# Side-chain swaps in a nanobody directed at Rpo11

The target is DNA-directed RNA polymerase subunit Rpo11 from Euryarchaeota.

Target sequence: MAMKLKLLELTDDKARILFEGEGNTYVNALAAELINDPGVDVAHHKQAFQFSDPELAVTTVGGRPPLLAITDAAKRLSGYAGELLQQMEALETA

Starting nanobody (VHH), numbered sequentially along the chain: QLQLVESGGGLVQPGGSLRLSCAASGFTISDYNMAWVRQPHGKGLEYIATINYKRGGKYYSDSVKGRFTISRDNAKNTLYLQMNSLKPEDTAMYYCARLEVKGLKQKLYKGQGTQVTVSS

This is the structural model for those sequences.
């Protein structure tokens, strides 16, 4: 079962994306990573009601494109997972 | 007709400075978020600096923050990038870009670019 994204809103400084088939954990991690981006003003997940698919809402500043900010955060999370795998391999061979 | 013309690139030594200019015609730059993007040879585009049209707020990528400054002169309809403390990894084609959203798509319109080469 693959995650599916629906873009709900896009402006010069805002994006809202629905994450169908994804639990809150992934969207929470994205929101937390986005907060560290100096071009991001607001980043959080929200749900319309309990058990609904999560939504990521991002507002940017300084002209930073909101979809680019989300893409960059996802790339950083992917990199952290790669770093973890490398460190686990080192522990196994130590 | 919409046109963006970059200039000011060239060969410079590490630690040096350059000032890029982007003359815009066919639209008013103060009505749009504007950006500088760069493309190192054989690699993808990198957004390095943006300026917000409403309040002039600025964003910089981590790779250039503290060294590069984006600015604009609305009377001349011109965008600038001041590049200080240049490094070899700054070598790239530099493009001026107009950013806009149409529908649910983010669009980038860029010029032909100006080459910046940082080498000893």
């Amino acid at each position: 079962m693959a995650m599916k994204l629906k873009l709900l809103e896009l402006t010069d400084d805002k994006a809202r994306i629905l994450f169908e088939g994804e639990g809150n954990t992934y969207v929470n991690a994205l929101a937390a990573e986005l907060i560290n981006d100096p071009g991001v003003d607001v980043a959080h997940h929200k749900q319309a009601f309990q058990f609904s698919d999560p939504e990521l809402a991002v507002t940017t500043v300084g002209g930073r494109p909101p979809l680019l900010a989300i893409t960059d955060a996802a790339k950083r999370l992917s990199g952290y997972a790669g770093e973890l795998l490398q460190q686990m391999e080192a522990l196994e061979t130590a | 007709q919409l046109q963006l013309v970059e200039s000011g690139g060239g060969l410079v030594q590490p630690g040096g400075s350059l000032r890029l200019s982007c003359a815009a015609s066919g639209f008013t730059i103060s009505d749009y978020n504007m950006a500088w993007v760069r493309q190192p040879h054989g690699k993808g585009l990198e957004y390095i600096a943006t300026i917000n049209y409403k309040r002039g707020g600025k964003y910089y990528s981590d790779s250039v923050k503290g060294r590069f400054t984006i600015s604009r002169d609305n009377a001349k309809n011109t965008l600038y990038l001041q590049m200080n403390s240049l490094k070899p990894e700054d070598t790239a084609m530099y493009y001026c870009a107009r950013l806009e959203v149409k529908g649910l798509k983010q669009k980038l319109y860029k010029g032909q670019g100006t080459q910046v080469t940082v080498s000893s």

All structures and binding outcomes described here are computed predictions, and none has been measured.

## Y53→V

Against the target, the Y53→V variant is predicted to perform worse than the starting design. Binder Y53 only grazes target D12, and with valine in its place the nanobody has no reliably modelled position on the target. So faint a contact explains little, although a short, nonpolar side chain may be a poor neighbour for an acidic loop residue. The starting sequence remains the working design.

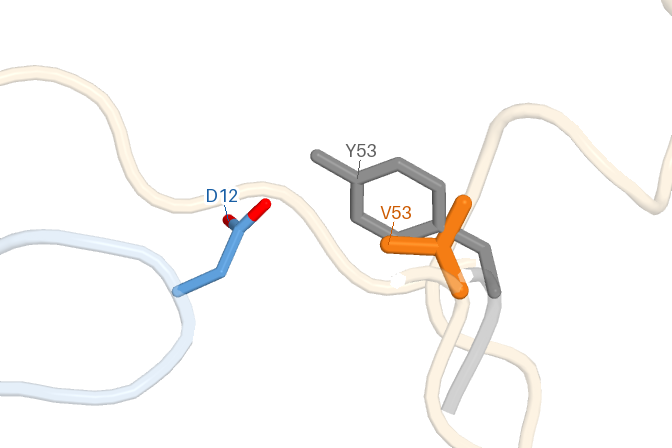
Y53→V overlaid on the earlier design's pose near target D12, with the old side chain in gray, the new one in orange and the target in blue. Only one of the repeated predictions is pictured each time, with dashes for its possible hydrogen bonds; the discussion ignores those that don't recur across predictions.

## G57→S and L104→V

For G57→S with L104→V, the computed call is far worse. In the working design, binder G57 lightly brushes target G62, while binder L104 rests against L7 and E9 on a target strand. The variant cannot be placed with confidence. Valine is shorter than leucine and may fail to reach the strand, but this pair alone cannot show which swap is responsible. The variant is set aside.

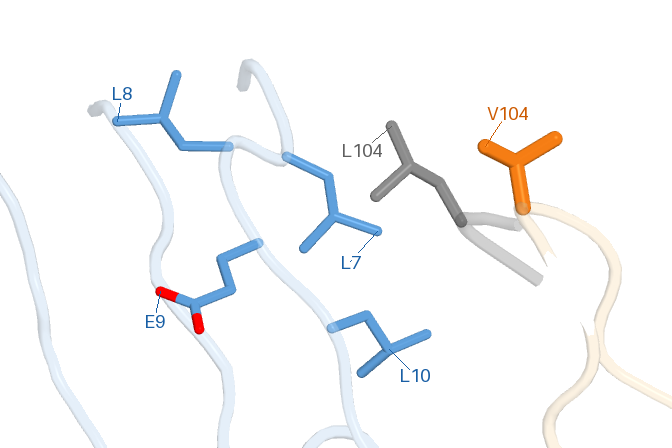
L104→V overlaid on the earlier design's pose, with target L7, L8, E9 and L10.

## V101→T

In summary, V101→T is predicted to be a neutral change. Binder V101 lies against target L10 and T11. Threonine, which has nearly the same shape, keeps those contacts and also meets target D12, forming a hydrogen bond with it. Elsewhere, binder Q106 gains contact with target L10.

The additions bring no clear benefit, perhaps because the new bond only repays the cost of stripping water from the polar groups. The working design keeps V101.

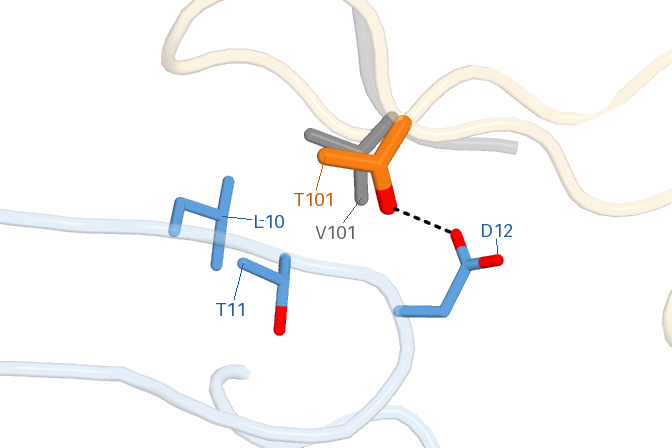
V101→T beside target L10, T11 and D12.

## Y59→F and L104→I

If the binder acquires Y59→F and L104→I, the complex is expected to be far less stable. Binder Y59 sits against target G39, G62 and R64, with a backbone-to-backbone hydrogen bond to G62 and a hydrogen bond to R64. Binder L104 covers target L7 and E9.

No dependable arrangement emerges for the variant. Phenylalanine lacks the tyrosine hydroxyl, and isoleucine branches closer to the backbone than leucine, so lost polar bonding, a poorer fit to the strand or both could be responsible. Neither swap is kept.

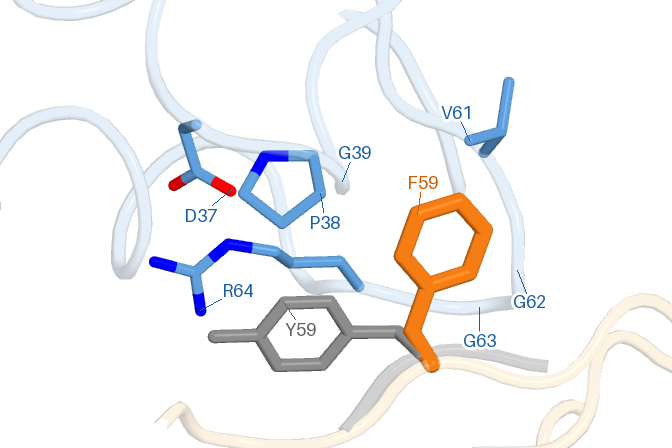
Y59→F overlaid on the earlier design's pose, with target D37 to G39 and V61 to R64.

## T50→V and G57→R

The binder carrying T50→V and G57→R falls far short of the working design in predicted binding. Binder T50 hydrogen-bonds to the backbone of target G62 and R64 and nestles against G63, while binder G57 just reaches target G62. After the swaps, the bound position is uncertain.

Valine resembles threonine in shape but has no hydroxyl to offer the target backbone, and arginine adds considerable bulk beside the same loop. Either could account for the loss, and both are discarded.

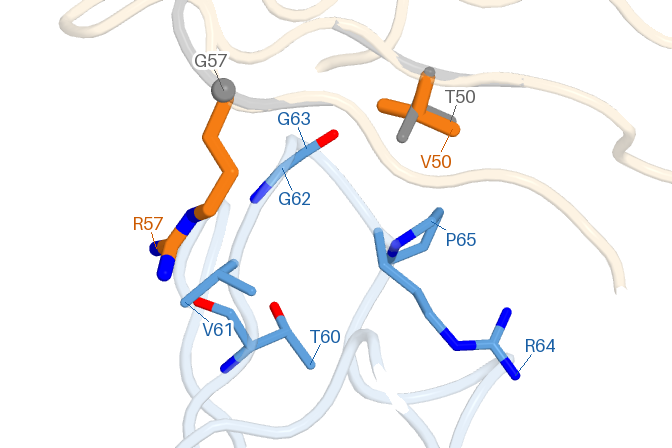
T50→V and G57→R overlaid on the earlier design's pose, with target T60 to P65.

## N52→L and E100→N

Against the target, the variant with N52→L and E100→N is predicted to perform far worse than the working design. Binder N52 leans on target G62, whereas binder E100 has no persistent target contact. The variant yields no trustworthy complex. Leucine may suit the exposed loop backbone less well than a small amide, though an indirect effect of position 100 on the binder's own loop is also possible. The working design is unchanged.

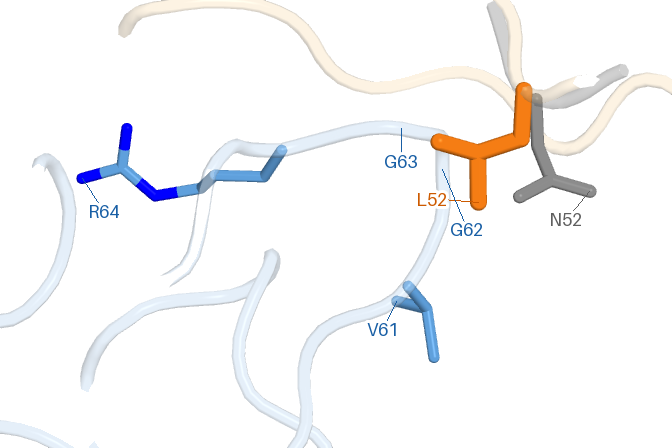
N52→L overlaid on the earlier design's pose, with target V61, G62, G63 and R64.

## I51→M and L104→R

For I51→M with L104→R, the predicted call is worse. Binder I51 makes only marginal contact with target G62, and binder L104 lies along target L7 and E9. Arginine could in principle pair with that glutamate, but the variant has no well-defined placement to support the idea. The loss may reflect the removal of leucine's compact nonpolar surface or a disturbance from methionine. Neither swap is carried forward.

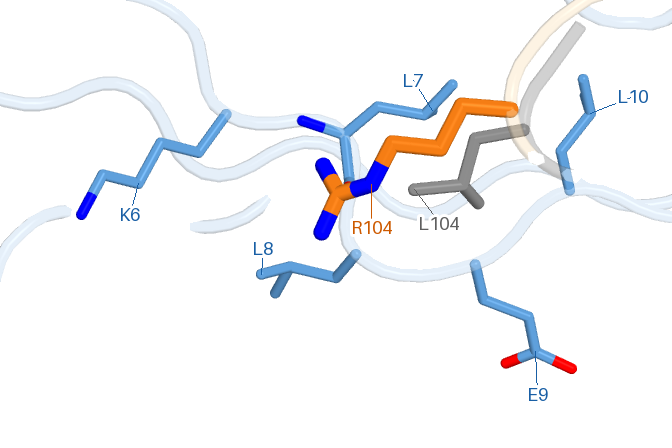
L104→R overlaid on the earlier design's pose, with target K6 to L10.

## Y59→Q

The prediction for Y59→Q amounts to a large setback. Binder Y59 spans target G39 and the loop holding G62 and R64, and with glutamine there the nanobody is no longer positioned reliably. Glutamine can form hydrogen bonds but lacks a broad, rigid ring. Because glycines leave the target backbone open to a flat side chain, the result suggests that polarity alone cannot replace tyrosine here. Y59 stays.

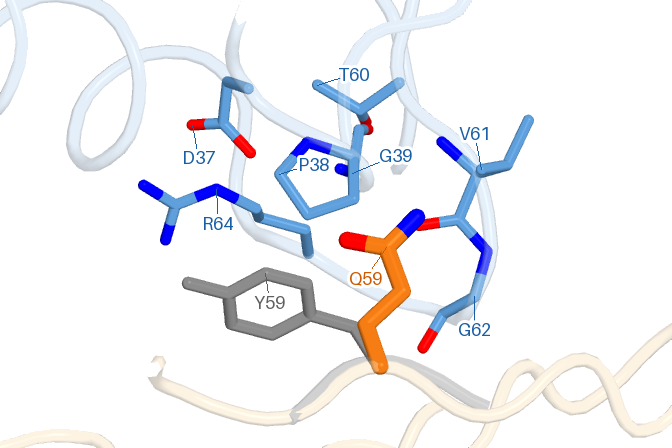
Y59→Q overlaid on the earlier design's pose, with target residues including P38, G39, G62 and R64.

## G57→S

If the binder acquires G57→S alone, the complex is expected to be far more stable. Where binder G57 merely skims target G62, serine forms a hydrogen bond to that residue's backbone. A small hydroxyl-bearing side chain appears able to reach the loop without crowding it.

This variant becomes the working design. It also points to L104→V as the likely source of the earlier loss, when the two swaps appear together.

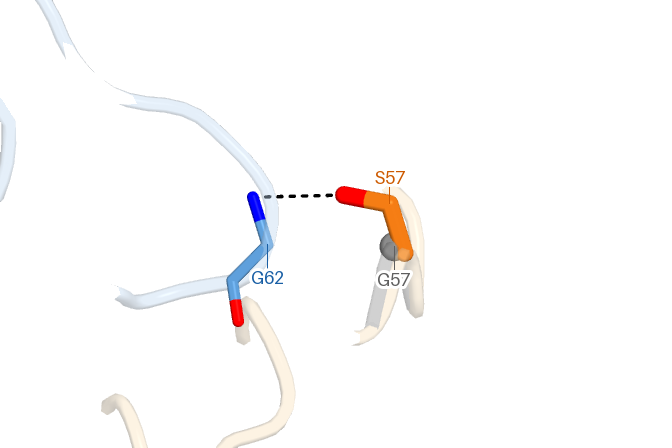
G57→S beside target G62.

## L104→G

The binder carrying L104→G is predicted to bind far less well than the working design. With S57 present, binder L104 contacts target L7, E9 and L10. Glycine removes the side chain altogether, and no convincing bound arrangement remains. The strand probably needs leucine's reach and shape, and glycine may also make the binder loop more mobile. L104 is retained.

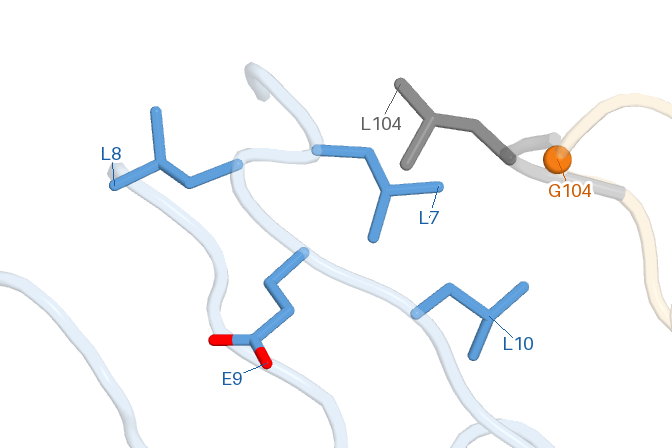
L104→G beside target L7, L8, E9 and L10.

## S57→Q

Against the target, the S57→Q variant is computed to perform far worse than the working design. Binder S57 hydrogen-bonds to the backbone of target G62, whereas the glutamine variant cannot be located securely on the target. Glutamine is also polar, but its bonding groups lie farther from the main chain and may overshoot a partner that serine reaches comfortably. The working design keeps S57.

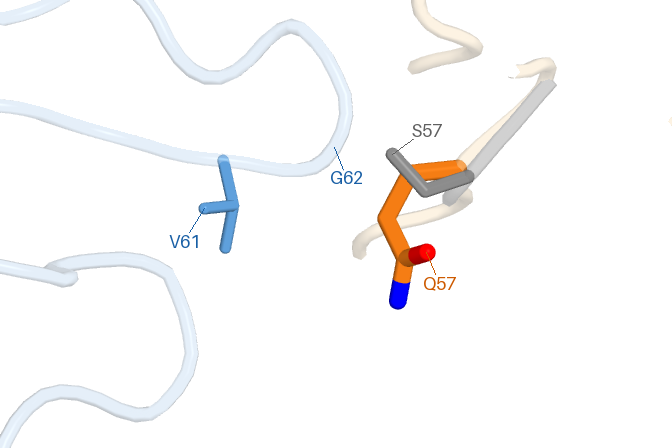
S57→Q overlaid on the earlier design's pose, with target V61 and G62.

## T50→L and K58→G

For T50→L with K58→G, the modelled call is far worse. Binder T50 bonds to the backbone of target G62 and R64 and touches G63, while binder K58 has only glancing contact with target G62. The variant's placement is unresolved.

Leucine, like valine before it, removes the hydroxyl at position 50, and glycine may loosen the segment between binder S57 and Y59. Both replacements of T50 come with a second swap, so the hydroxyl's importance remains an inference. The pair is dropped.

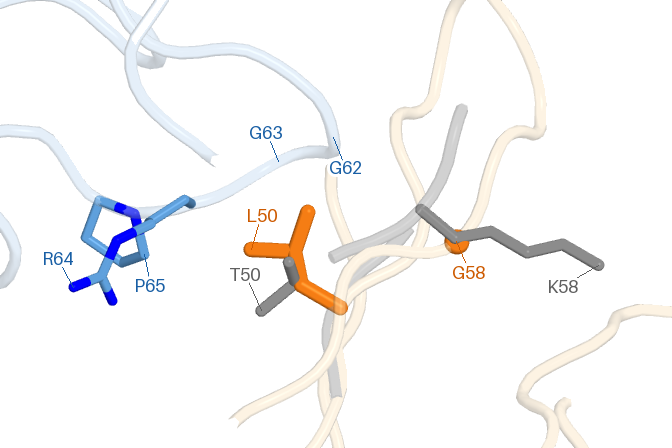
T50→L and K58→G overlaid on the earlier design's pose, with target G62 to P65.

## Y53→F

In summary, Y53→F is a large predicted setback. Tyrosine and phenylalanine at binder position 53 both make only slight contact with target D12, so the contacts do not explain the loss. Together with Y53→V, the result suggests that a wholly nonpolar side chain is unwelcome near this aspartate. The swap is not adopted.

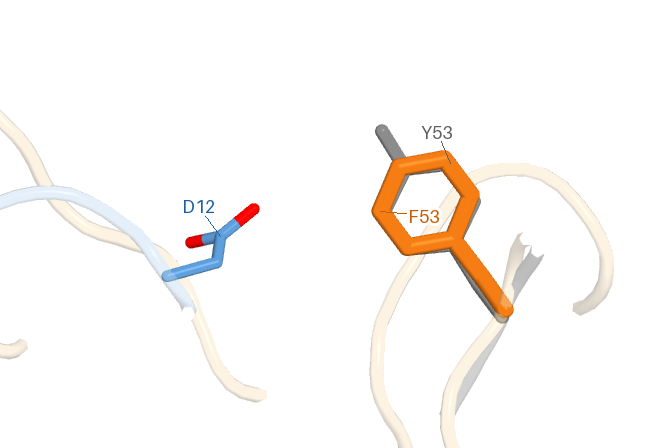
Y53→F beside target D12.

## R55→K and E100→Q

If the binder acquires R55→K and E100→Q, the complex is expected to be much less stable. Binder position 55 has no lasting target contact as either arginine or lysine. Binder E100 grazes target D12 in the working design, and glutamine loses even that.

These small differences do not account for the outcome. Both variants that replace E100 fare poorly, which could reflect a role in shaping the binder loop, but neither isolates it. R55 and E100 stay.

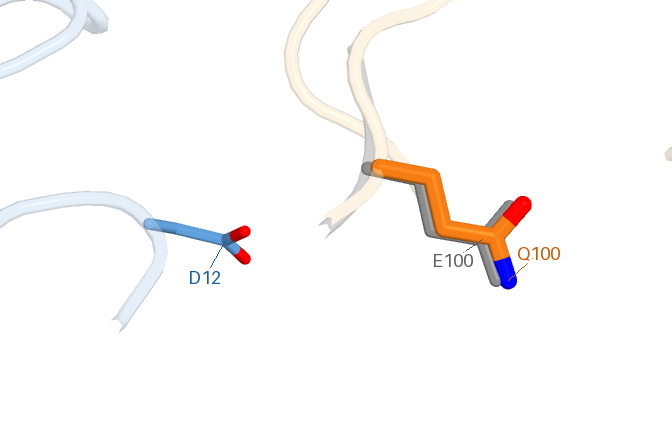
E100→Q near target D12.

## N52→Q

The binder carrying N52→Q underperforms the working design by a wide margin in predicted binding. Binder N52 fits against target G62, and the glutamine variant settles into no reliable position. The amide is preserved and the side chain is just one methylene longer, which suggests that space beside the loop is tight. That reading also fits the earlier variant containing the bulkier N52→L. N52 is kept.

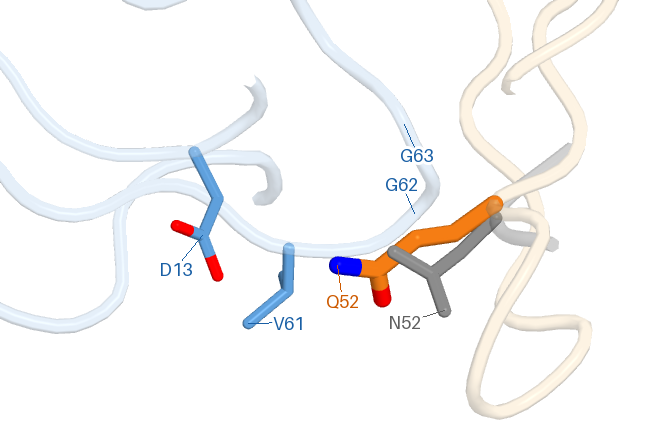
N52→Q overlaid on the earlier design's pose, with target D13, V61, G62 and G63.

## N33→T and S57→G

Against the target, the variant with N33→T and S57→G is predicted to perform far worse than the working design. Binder N33 abuts target G63, and binder S57 bonds to the backbone of target G62. With both replaced, the geometry of the complex is in doubt. Returning to glycine undoes a large predicted gain and could explain much of the decline, so the effect of N33→T itself is unknown. Neither swap is taken up.

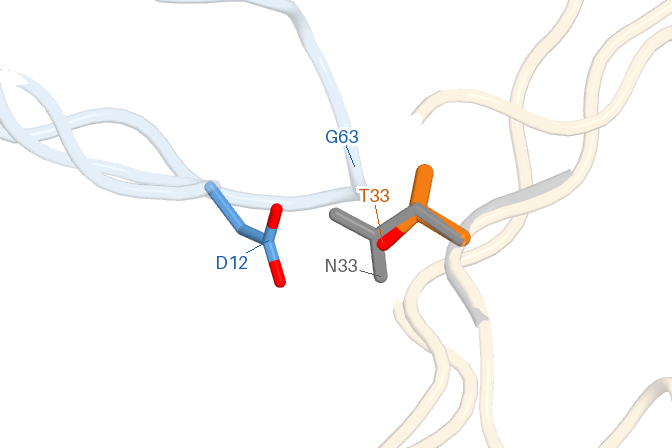
N33→T overlaid on the earlier design's pose, with target D12 and G63.

## Y53→K and L108→M

For Y53→K with L108→M, the computed call is better. The faint contact between binder Y53 and target D12 gives way to a salt bridge from K53. Binder position 108 has no sustained target contact before or after, and binder Y59 gains contact with target P38.

Lysine's long, positively charged side chain suits the aspartate in a way that valine and phenylalanine cannot. The salt bridge is a plausible source of the gain, although no variant separates the two swaps. Both enter the working design.

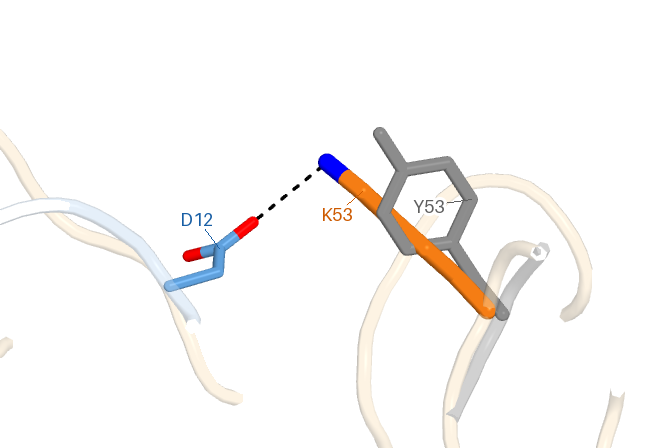
Y53→K beside target D12.

## K107→E

The prediction for K107→E amounts to a neutral change. Neither lysine nor glutamate at binder position 107 engages the target consistently, which may be why the charge reversal is tolerated. Binder V101 gains a backbone hydrogen bond to target D12, without evident benefit. The working design keeps K107.

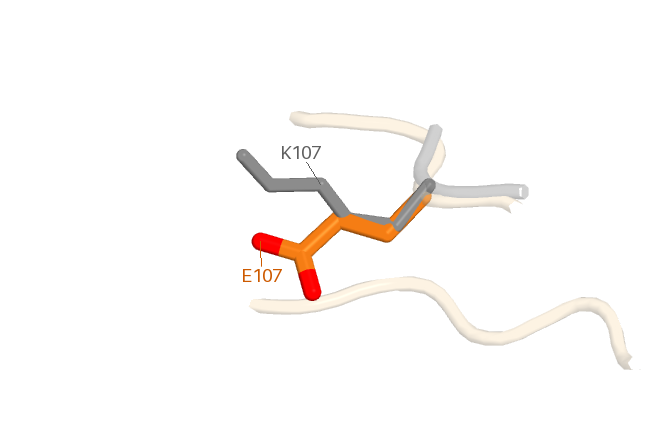
K107→E, with no target residue close enough to be drawn.

## G57→S, Y53→K and L108→M together

The best design overall carries G57→S, Y53→K and L108→M. It is predicted to bind far better than the starting nanobody, and its interface is modelled with moderate confidence.

Final sequence: QLQLVESGGGLVQPGGSLRLSCAASGFTISDYNMAWVRQPHGKGLEYIATINKKRGSKYYSDSVKGRFTISRDNAKNTLYLQMNSLKPEDTAMYYCARLEVKGLKQKMYKGQGTQVTVSS

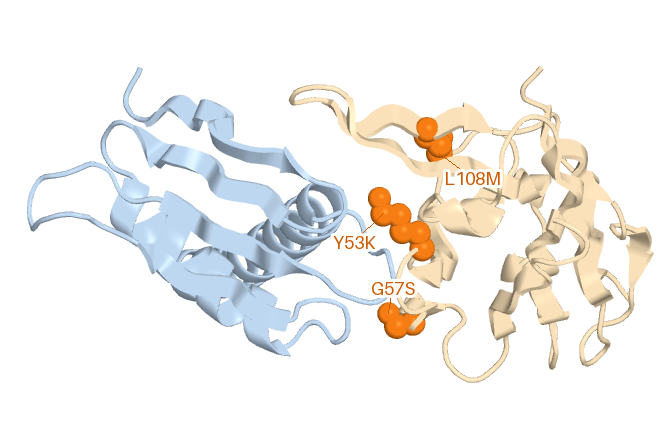
The whole final complex, with the target in pale blue, the binder in pale orange and the side chains that differ from the start as orange spheres.

The predictions favor small polar side chains around the target's G62 to R64 loop, where much of the available surface is backbone. Binder T50 and S57 supply hydrogen bonds, and binder N33 and N52 fit closely against the glycines. Beside them, the preferred residue at binder position 59 is tyrosine, which spreads across target P38, G39, G62 and R64. Near target D12, the best design offers a positive charge from binder K53.

Largely nonpolar side chains complete the modelled interface. Binder Y47 meets target P65 and L68, binder L99 meets target P65, binder V101 meets target L10 and T11, and binder L104 meets target L7 and E9. Binder position 101 accepts threonine about as well as valine, while positions 47 and 99 are untested.

On the binder, the predictions argue against longer side chains at 52 and 57, nonpolar ones at 53, glutamine at 59 and shorter ones at 104. Paired swaps also caution, less directly, against other replacements of L104, removing the hydroxyl of T50 or Y59, and changing E100. Even conservative swaps can be costly at this site, and an added hydrogen bond does not always improve predicted binding.